# A nanobody against a Streptomyces anti-sigma factor antagonist

The target is an anti-sigma factor antagonist from an unclassified Streptomyces, possibly one domain of it: MSSNVAQENVTDGPDGLVAVTTVTGDLDAGTAPAVYRRALQAISRSPLLVLDLAGTTFCDSSGFNALLRLRRRAEESGGHVALAGPPAQVTRLLTLTGGNVIFPVYSDVAEARAGLLSRAGT

The starting nanobody, numbered sequentially along its chain: QVQLVESGGGLVQAGGSLRLSCAASGSISNIIAMGWYRQAPGKQRELVATIFKNGKPFYADSVKGRFTISRDNAKNTVYLQMNSLKPEDTAVYYCRHSQLRGSGSVSYWGQGTQVTVSS

Co-folded model of the target and the binder:
Amino acid sequence: MSSNVAQENVTDGPDGLVAVTTVTGDLDAGTAPAVYRRALQAISRSPLLVLDLAGTTFCDSSGFNALLRLRRRAEESGGHVALAGPPAQVTRLLTLTGGNVIFPVYSDVAEARAGLLSRAGT
Amino acid sequence: QVQLVESGGGLVQAGGSLRLSCAASGSISNIIAMGWYRQAPGKQRELVATIFKNGKPFYADSVKGRFTISRDNAKNTVYLQMNSLKPEDTAVYYCRHSQLRGSGSVSYWGQGTQVTVSS
């Protein structure tokens, strides 16, 4: 599996070709700037990013706008962002805003990672 | 097992150019992407450029318009053409190959080649 200089993806910091940024708690005006900054740093290390929303307790319009800004920045660089595991409140927000068309959404991080890797070949 | 051999690093004046090469050998299958990363002293390793299986490139904002990534599939080789080099580009540059493994991926890294840009 490994070579003289090779390392497994699972041992890298942001985890190989796909990076994951985890959101816990509320995603709103107070928390969104820190989440946005962390996600941009992840993109600087990997062109494929999963935002893990499973621990998100609430997302309002400020939180959603931060997601849109992140997507725009990533796509300007040729990168891709997927959402994993949004809870019911966030899923409802995505449906109402059309965000579920804008973002690829997956049930969990593992499916999001696989989805992004598949999209990278297209 | 995959082995990566990097070449093309060196010392260059600001405004100059270098071309990095990375040849892969061994068990090469299911390639997703090949790319270049760099690490300057005291900083975290950062992505420079990636080229995906379909030929689509991705560049860090700091190198767009100056660097070009390309690949030669017959030779399993990826290149990084670096133009208009700046002292800020000084770093060890690492080649990376990423391959699908199950539903995820595995990456192989080169040992790095030093690029030094003097003012």
């Amino acid at each position: 599996m490994s070579s003289n200089v090779a390392q497994e993806n699972v041992t890298d910091g942001p985890d190989g070709l796909v990076a994951v940024t985890t959101v816990t708690g509320d995603l709103d005006a107070g928390t969104a700037p820190a989440v946005y900054r962390r996600a941009l740093q992840a993109i600087s290390r990997s062109p494929l990013l999963v935002l893990d929303l499973a621990g998100t307790t609430f997302c309002d319009s400020s939180g959603f706008n931060a997601l849109l800004r992140l997507r725009r920045r990533a796509e300007e660089s040729g990168g891709h962002v997927a959402l994993a595991g949004p809870p019911a409140q966030v899923t409802r927000l995505l449906t109402l805003t059309g965000g579920n068309v804008i973002f690829p959404v997956y049930s969990d991080v593992a499916e999001a990672r696989a989805g992004l890797l598949s999209r990278a070949g297209t | 097992q995959v082995q990566l051999v990097e070449s093309g690093g060196g010392l260059v004046q600001a405004g100059g150019s270098l071309r990095l090469s990375c040849a892969a050998s061994g068990s090469i299958s299911n390639i997703i992407a090949m790319g270049w990363y760099r690490q300057a002293p005291g900083k975290q390793r950062e992505l420079v450029a990636t080229i995906f299986k379909n030929g689509k490139p991705f560049y860090a904002d700091s190198v767009k318009g100056r660097f070009t990534i390309s690949r030669d599939n017959a030779k399993n080789t990826v290149y990084l053409q670096m133009n208009s080099l700046k002292p800020e580009d000084t770093a060890v540059y690492y080649c990376r190959h990423s391959q699908l493994r199950g539903s995820g991926s595995v990456s192989y890294w080169g040992q790095g080649t030093q690029v030094t840009v003097s003012s």

Nothing here is measured in a laboratory: every structure and outcome is a computed prediction.

## The CDR3 loop

The first variant puts valine in place of the binder's Ser107, which grazes the target's Gln7 to Asn9, and glutamine in place of Tyr108, which packs against the target's Ala6. The pair is predicted to weaken binding greatly. No reliable complex emerges, and either change could be responsible.

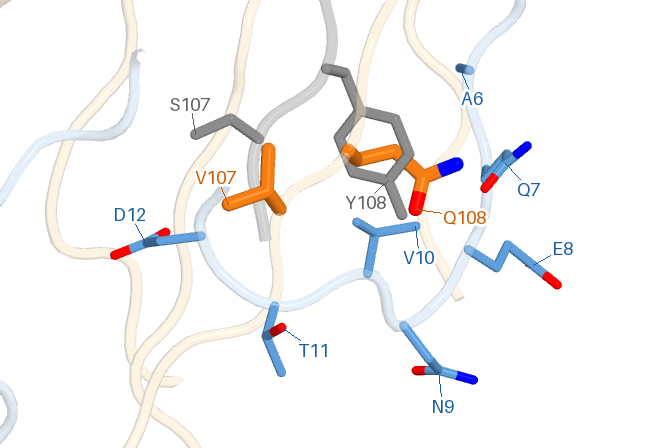
Valine at 107 and glutamine at 108 near target residues Ala6 to Asp12, with old side chains gray, new ones orange and target residues blue. Only one of the repeated predictions is pictured each time, with dashes for its possible hydrogen bonds; the text goes by what most predictions agree on, which may be fewer bonds.

Next, threonine stands in place of both Ser98, which rests on the target's Leu17, and Val106, which rests on its Glu8. The computed consequence for complex formation is negligible, and the starting design remains the parent sequence. Thr98 still meets Leu17, while Thr106 has no lasting partner, so the Val106 contact seems dispensable.

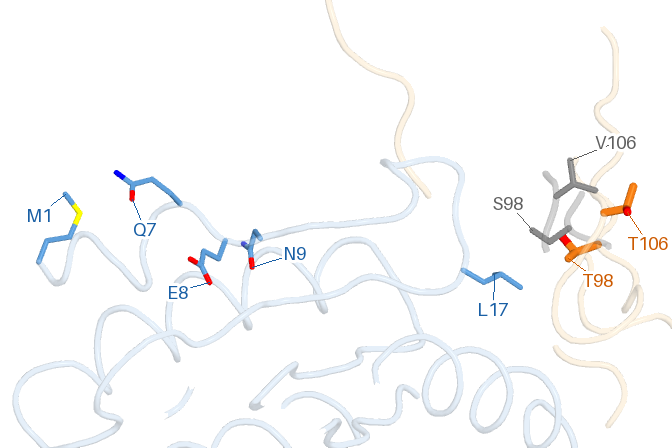
Threonines at 98 and 106, with the target's Gln7, Glu8, Asn9 and Leu17.

## The aromatic residues of CDR2

The binder's Phe52 lies against the target's Pro47, Leu48 and Ala120. Tyrosine in its place makes the modelled binder far inferior to the parent sequence. Its position on the target becomes uncertain. Tyrosine adds only a hydroxyl, which this nonpolar patch probably has no room or hydrogen-bond partner for.

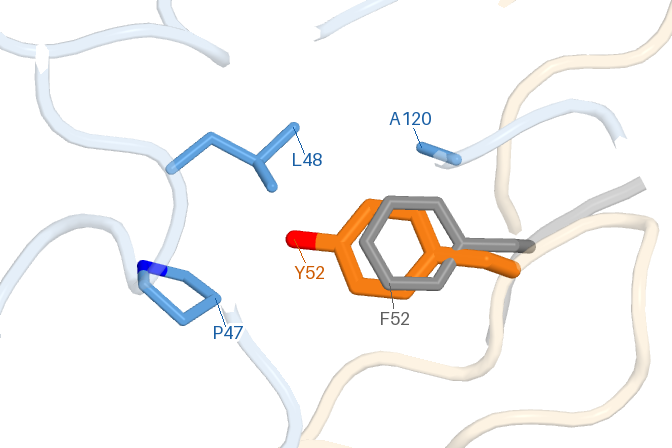
Tyrosine in place of Phe52, beside the target's Pro47, Leu48 and Ala120.

The binder's Phe58 covers the target's Pro47, Ser77, Gly78 and Gly79. Aspartate in its place, with phenylalanine in place of Tyr108, Ala6's partner, is predicted to weaken binding sharply. No dependable arrangement is found. Exchanging a ring for a small charged group is the likelier cause, though this variant cannot separate the changes.

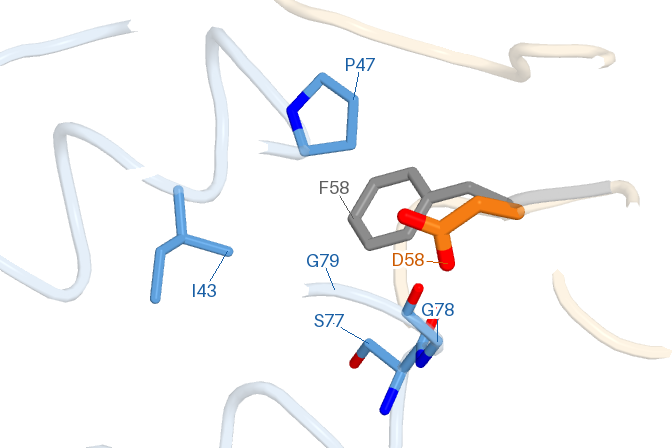
Aspartate in place of Phe58, laid onto the parent's pose, with the target's Ile43, Pro47 and Ser77 to Gly79.

Now leucine alone goes in place of Phe58, over the same proline and glycines. The computed result for complex formation is a large loss. The binder has no settled position, so hydrophobicity alone seems insufficient. Glycines leave backbone exposed, and a flat ring may cover it better than a branched chain.

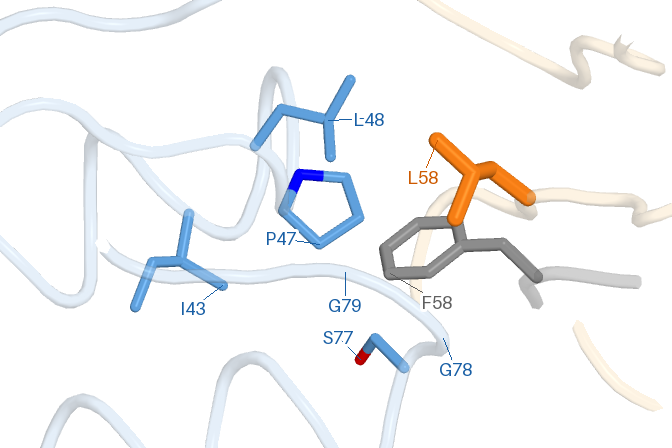
Leucine in place of Phe58, with the target's Ile43, Pro47, Leu48 and Ser77 to Gly79.

Leucine in place of Phe52, on the target's Pro47, Leu48 and Ala120, makes the binder inferior to the parent sequence in predicted binding. The complex is again uncertain, though the drop is smaller than with tyrosine. Leucine presumably suits the nonpolar patch but fills it less well.

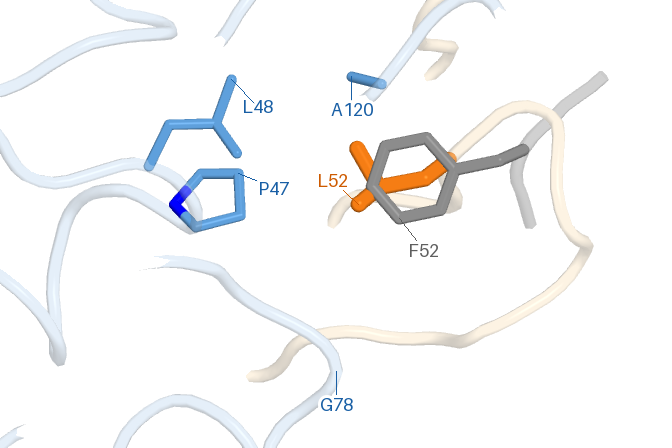
Leucine in place of Phe52, with the target's Pro47, Leu48, Gly78 and Ala120.

## CDR1 and CDR3

This variant has isoleucine in place of Ala33, which brushes the target's Leu17, and tryptophan in place of Arg101, which brushes its Glu8. Together they are expected to weaken binding severely. The model offers no convincing complex. Added bulk at 33 or lost charge at 101 might be the cause.

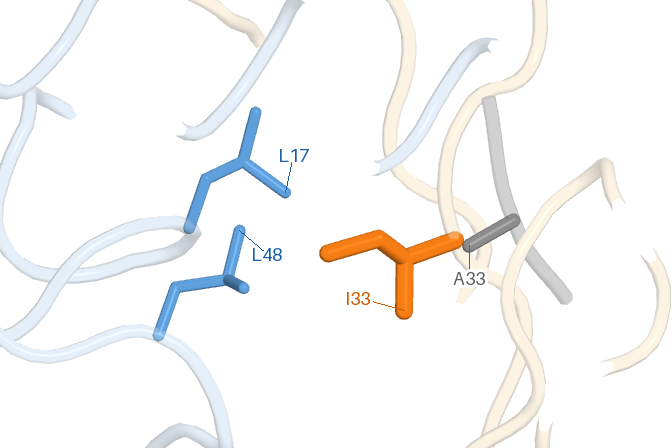
Isoleucine in place of Ala33, with the target's Leu17 and Leu48.

The binder's Arg96 hydrogen-bonds to the target's Gly16 backbone and packs on its Leu17. Proline goes in its place, and leucine in place of Tyr108, by the target's Ala6. For complex formation, the prediction is a heavy loss. No binding mode is well defined. Proline cannot donate that hydrogen bond and may distort the strand entering CDR3.

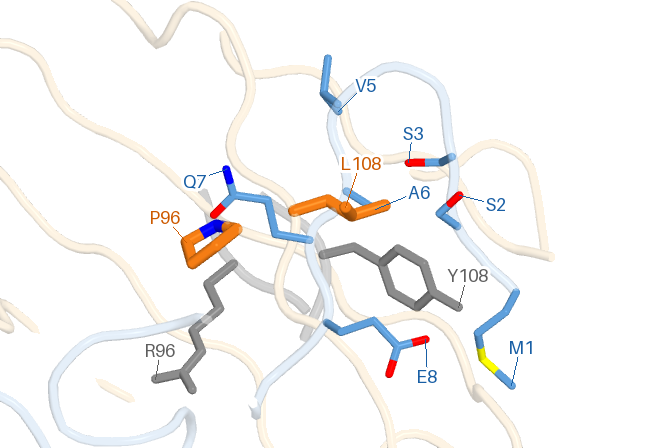
Proline at 96 and leucine at 108, laid onto the parent's pose, with the target's Met1 to Ser3 and Val5 to Glu8.

Leucine in place of Tyr108, Ala6's neighbour, now accompanies arginine in place of Ser103, which just reaches the target's Ala114 and Leu117. In predicted binding this variant is superior, and it becomes the parent sequence. Arg103 forms a salt bridge with the target's Glu111 and packs on Ala114, while Leu108 has no steady contact. The binder's Tyr37 and Gln44 also gain hydrogen bonds, although Asn54 loses one. The salt bridge is a plausible source of the gain, and leucine's acceptance here points to proline as the earlier problem.

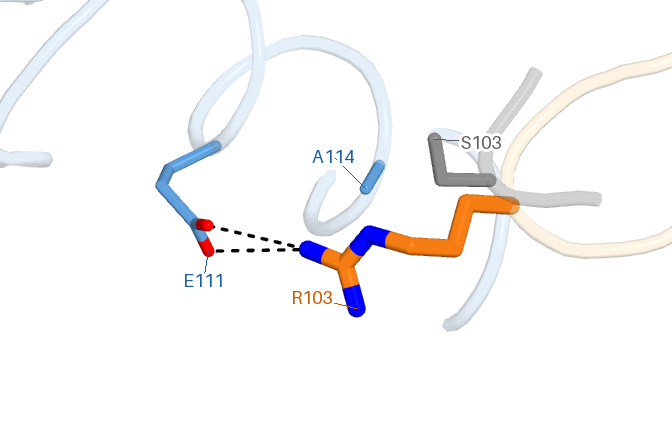
Arginine in place of Ser103, with the target's Glu111 and Ala114.

Next come arginine in place of Gln99, which has no steady partner, and serine in place of Gly104, which skims the target's Leu117. The pair is predicted to strengthen binding, and both changes enter the parent sequence. Arg99 makes a salt bridge with the target's Glu8, Ser104 still only skims Leu117, and Leu108 settles on the target's Gln7. Charge pairing probably helps, though serine could also steady the loop.

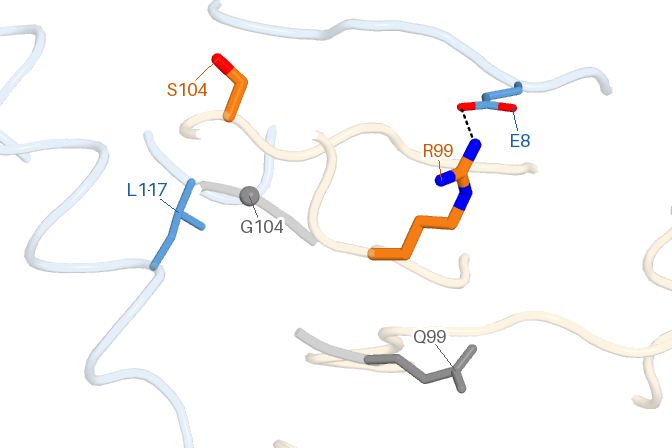
Arginine at 99 and serine at 104, with the target's Glu8 and Leu117.

Threonine now goes in place of Ser104, at the edge of the target's Leu117, and alanine in place of Ser105, which packs on it. The modelled consequence for complex formation is a loss, so both serines stay. The Leu117 contacts persist, but the binder's Leu108 leaves Gln7. These contacts do not clearly explain the drop.

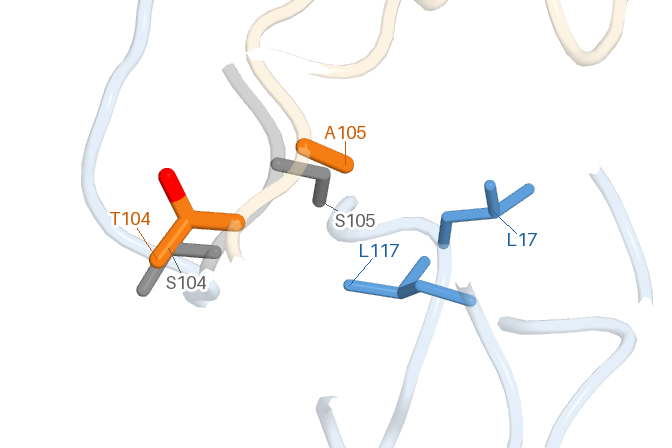
Threonine at 104 and alanine at 105, with the target's Leu17 and Leu117.

## CDR2 and the base of CDR3

The binder's Pro57 lightly touches the target's Ser77 and Gly78. Arginine in its place makes the predicted binding superior, and this change joins the parent sequence. Arg57 touches them just as lightly, but the binder's Asn54 gains hydrogen bonds to the backbone of the target's Arg119 and Ala120. Removing proline's constraint may let CDR2 sit more favorably.

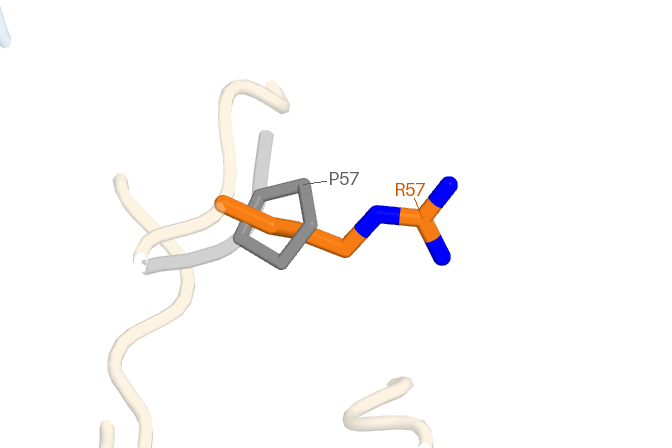
Arginine in place of Pro57, with no target residue close enough to draw.

The next variant has tryptophan in place of Phe58, which covers the target's Ile43, Pro47 and Ser77 to Gly79. It also has aspartate in place of Arg96, by now hydrogen-bonded to the target's Asp15 backbone. The changes are expected to weaken binding greatly and are not kept. The binder shifts: Trp58 moves toward the target's Arg45 and Ser46, Asp96 finds no partner, and Tyr37 loses its packing on Asp15. An oversized ring, repulsion from Asp15, or both could be at work.

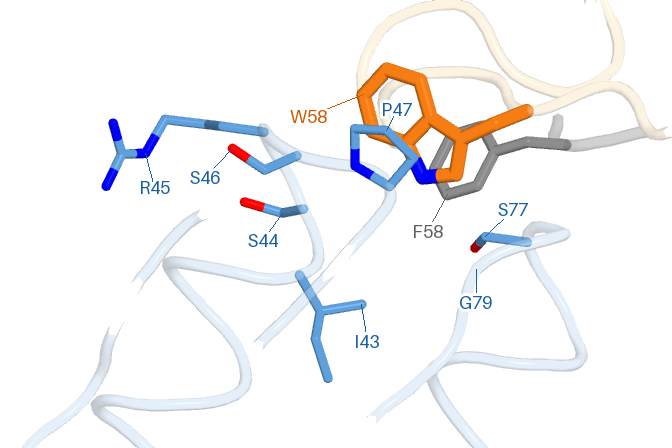
Tryptophan in place of Phe58, with the target's Ile43 to Pro47, Ser77 and Gly79.

## CDR3 and the nonpolar patch under CDR2

Asparagine goes in place of Arg99, the salt-bridge partner of the target's Glu8, and glycine in place of Arg101, which has no regular contact. The computed effect on complex formation is a large loss. No trustworthy structure results. Removing positive charge near Glu8 is a likely reason, and glycine may also loosen the loop.

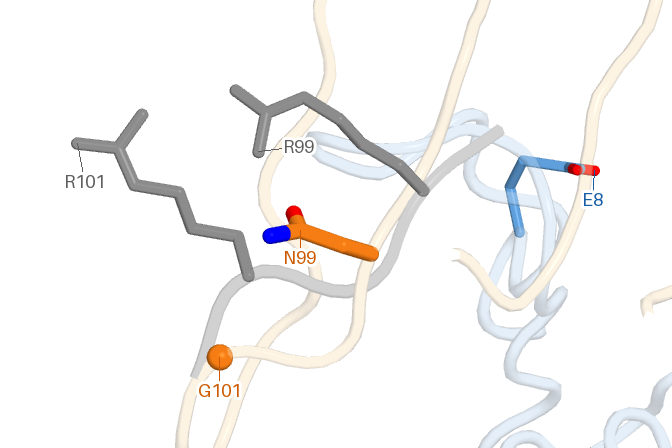
Asparagine at 99 and glycine at 101, with the target's Glu8.

Here arginine is in place of Ser105, against the target's Leu117, and asparagine in place of Val106, which grazes its Asn9 and Thr11. The modelled binder is far inferior to the parent sequence. It has no clear placement. A long charged side chain may fit poorly against Leu117, but asparagine could share the blame.

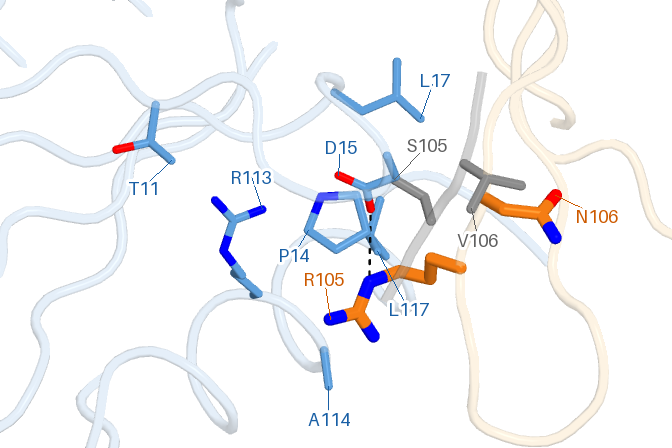
Arginine at 105 and asparagine at 106, with target residues including Thr11, Leu17, Arg113 and Leu117.

Phenylalanine in place of Leu108, now only loosely touching the target's Gln7 and Glu8, is predicted to leave binding about unchanged, and leucine stays. Phe108 makes no consistent contact. The position appears peripheral, supporting the view that aspartate drove the loss when it accompanied Phe108.

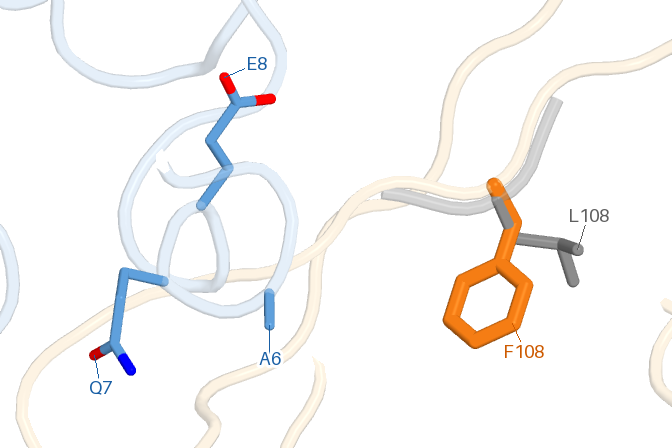
Phenylalanine in place of Leu108, with the target's Ala6, Gln7 and Glu8.

Tyrosine returns in place of Phe52, on the target's Pro47, Leu48 and Ala120, with proline in place of Ser107, which brushes its Gln7 to Asn9. The predicted consequence for complex formation is a large loss. The complex is poorly defined. Tyrosine alone had a similar effect earlier, so proline's share is unknown.

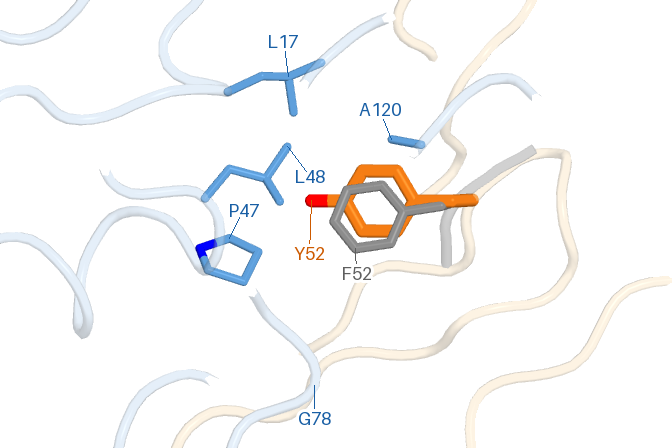
Tyrosine in place of Phe52, with the target's Leu17, Pro47, Leu48, Gly78 and Ala120.

## The whole interface

The best design carries Arg57, Arg99, Arg103, Ser104 and Leu108. It is predicted to bind far better than the starting nanobody, with a confidently modelled interface.

Its sequence: QVQLVESGGGLVQAGGSLRLSCAASGSISNIIAMGWYRQAPGKQRELVATIFKNGKRFYADSVKGRFTISRDNAKNTVYLQMNSLKPEDTAVYYCRHSRLRGRSSVSLWGQGTQVTVSS

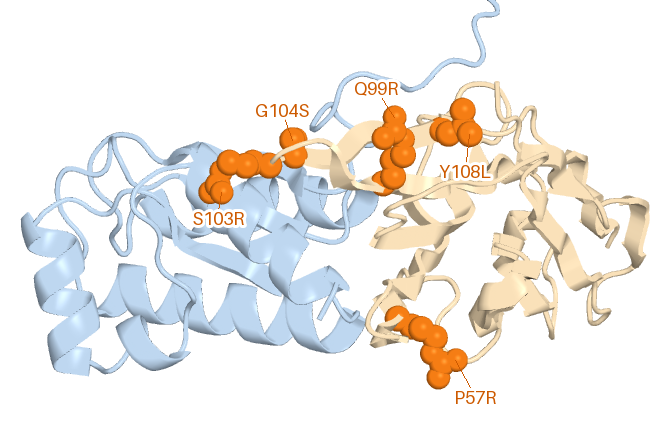
The final complex, with the target pale blue, the binder pale orange and the changed side chains as orange spheres.

The predictions favor phenylalanine at binder positions 52 and 58, flanking the target's Pro47. Leucine at either position, or tyrosine at 52, is disfavored even as a single change. They also favor arginine over proline at 57, apparently because Asn54 then reaches the backbone of the target's Arg119 and Ala120.

In CDR3, the favored designs have arginines at 99 and 103, facing the target's Glu8 and Glu111, and retain Arg96 by its Asp15 backbone. They keep small serines at 104 and 105, near its Leu117, while 108 accepts leucine or phenylalanine. The framework contributes too, with the binder's Leu47 on the target's Pro47 and Asp61 paired with its Arg73, though neither is varied.

On the weaker evidence of paired changes, the predictions argue against removing Arg96 or Arg99, placing aspartate or tryptophan at 58, and adding bulk at 33 or 105.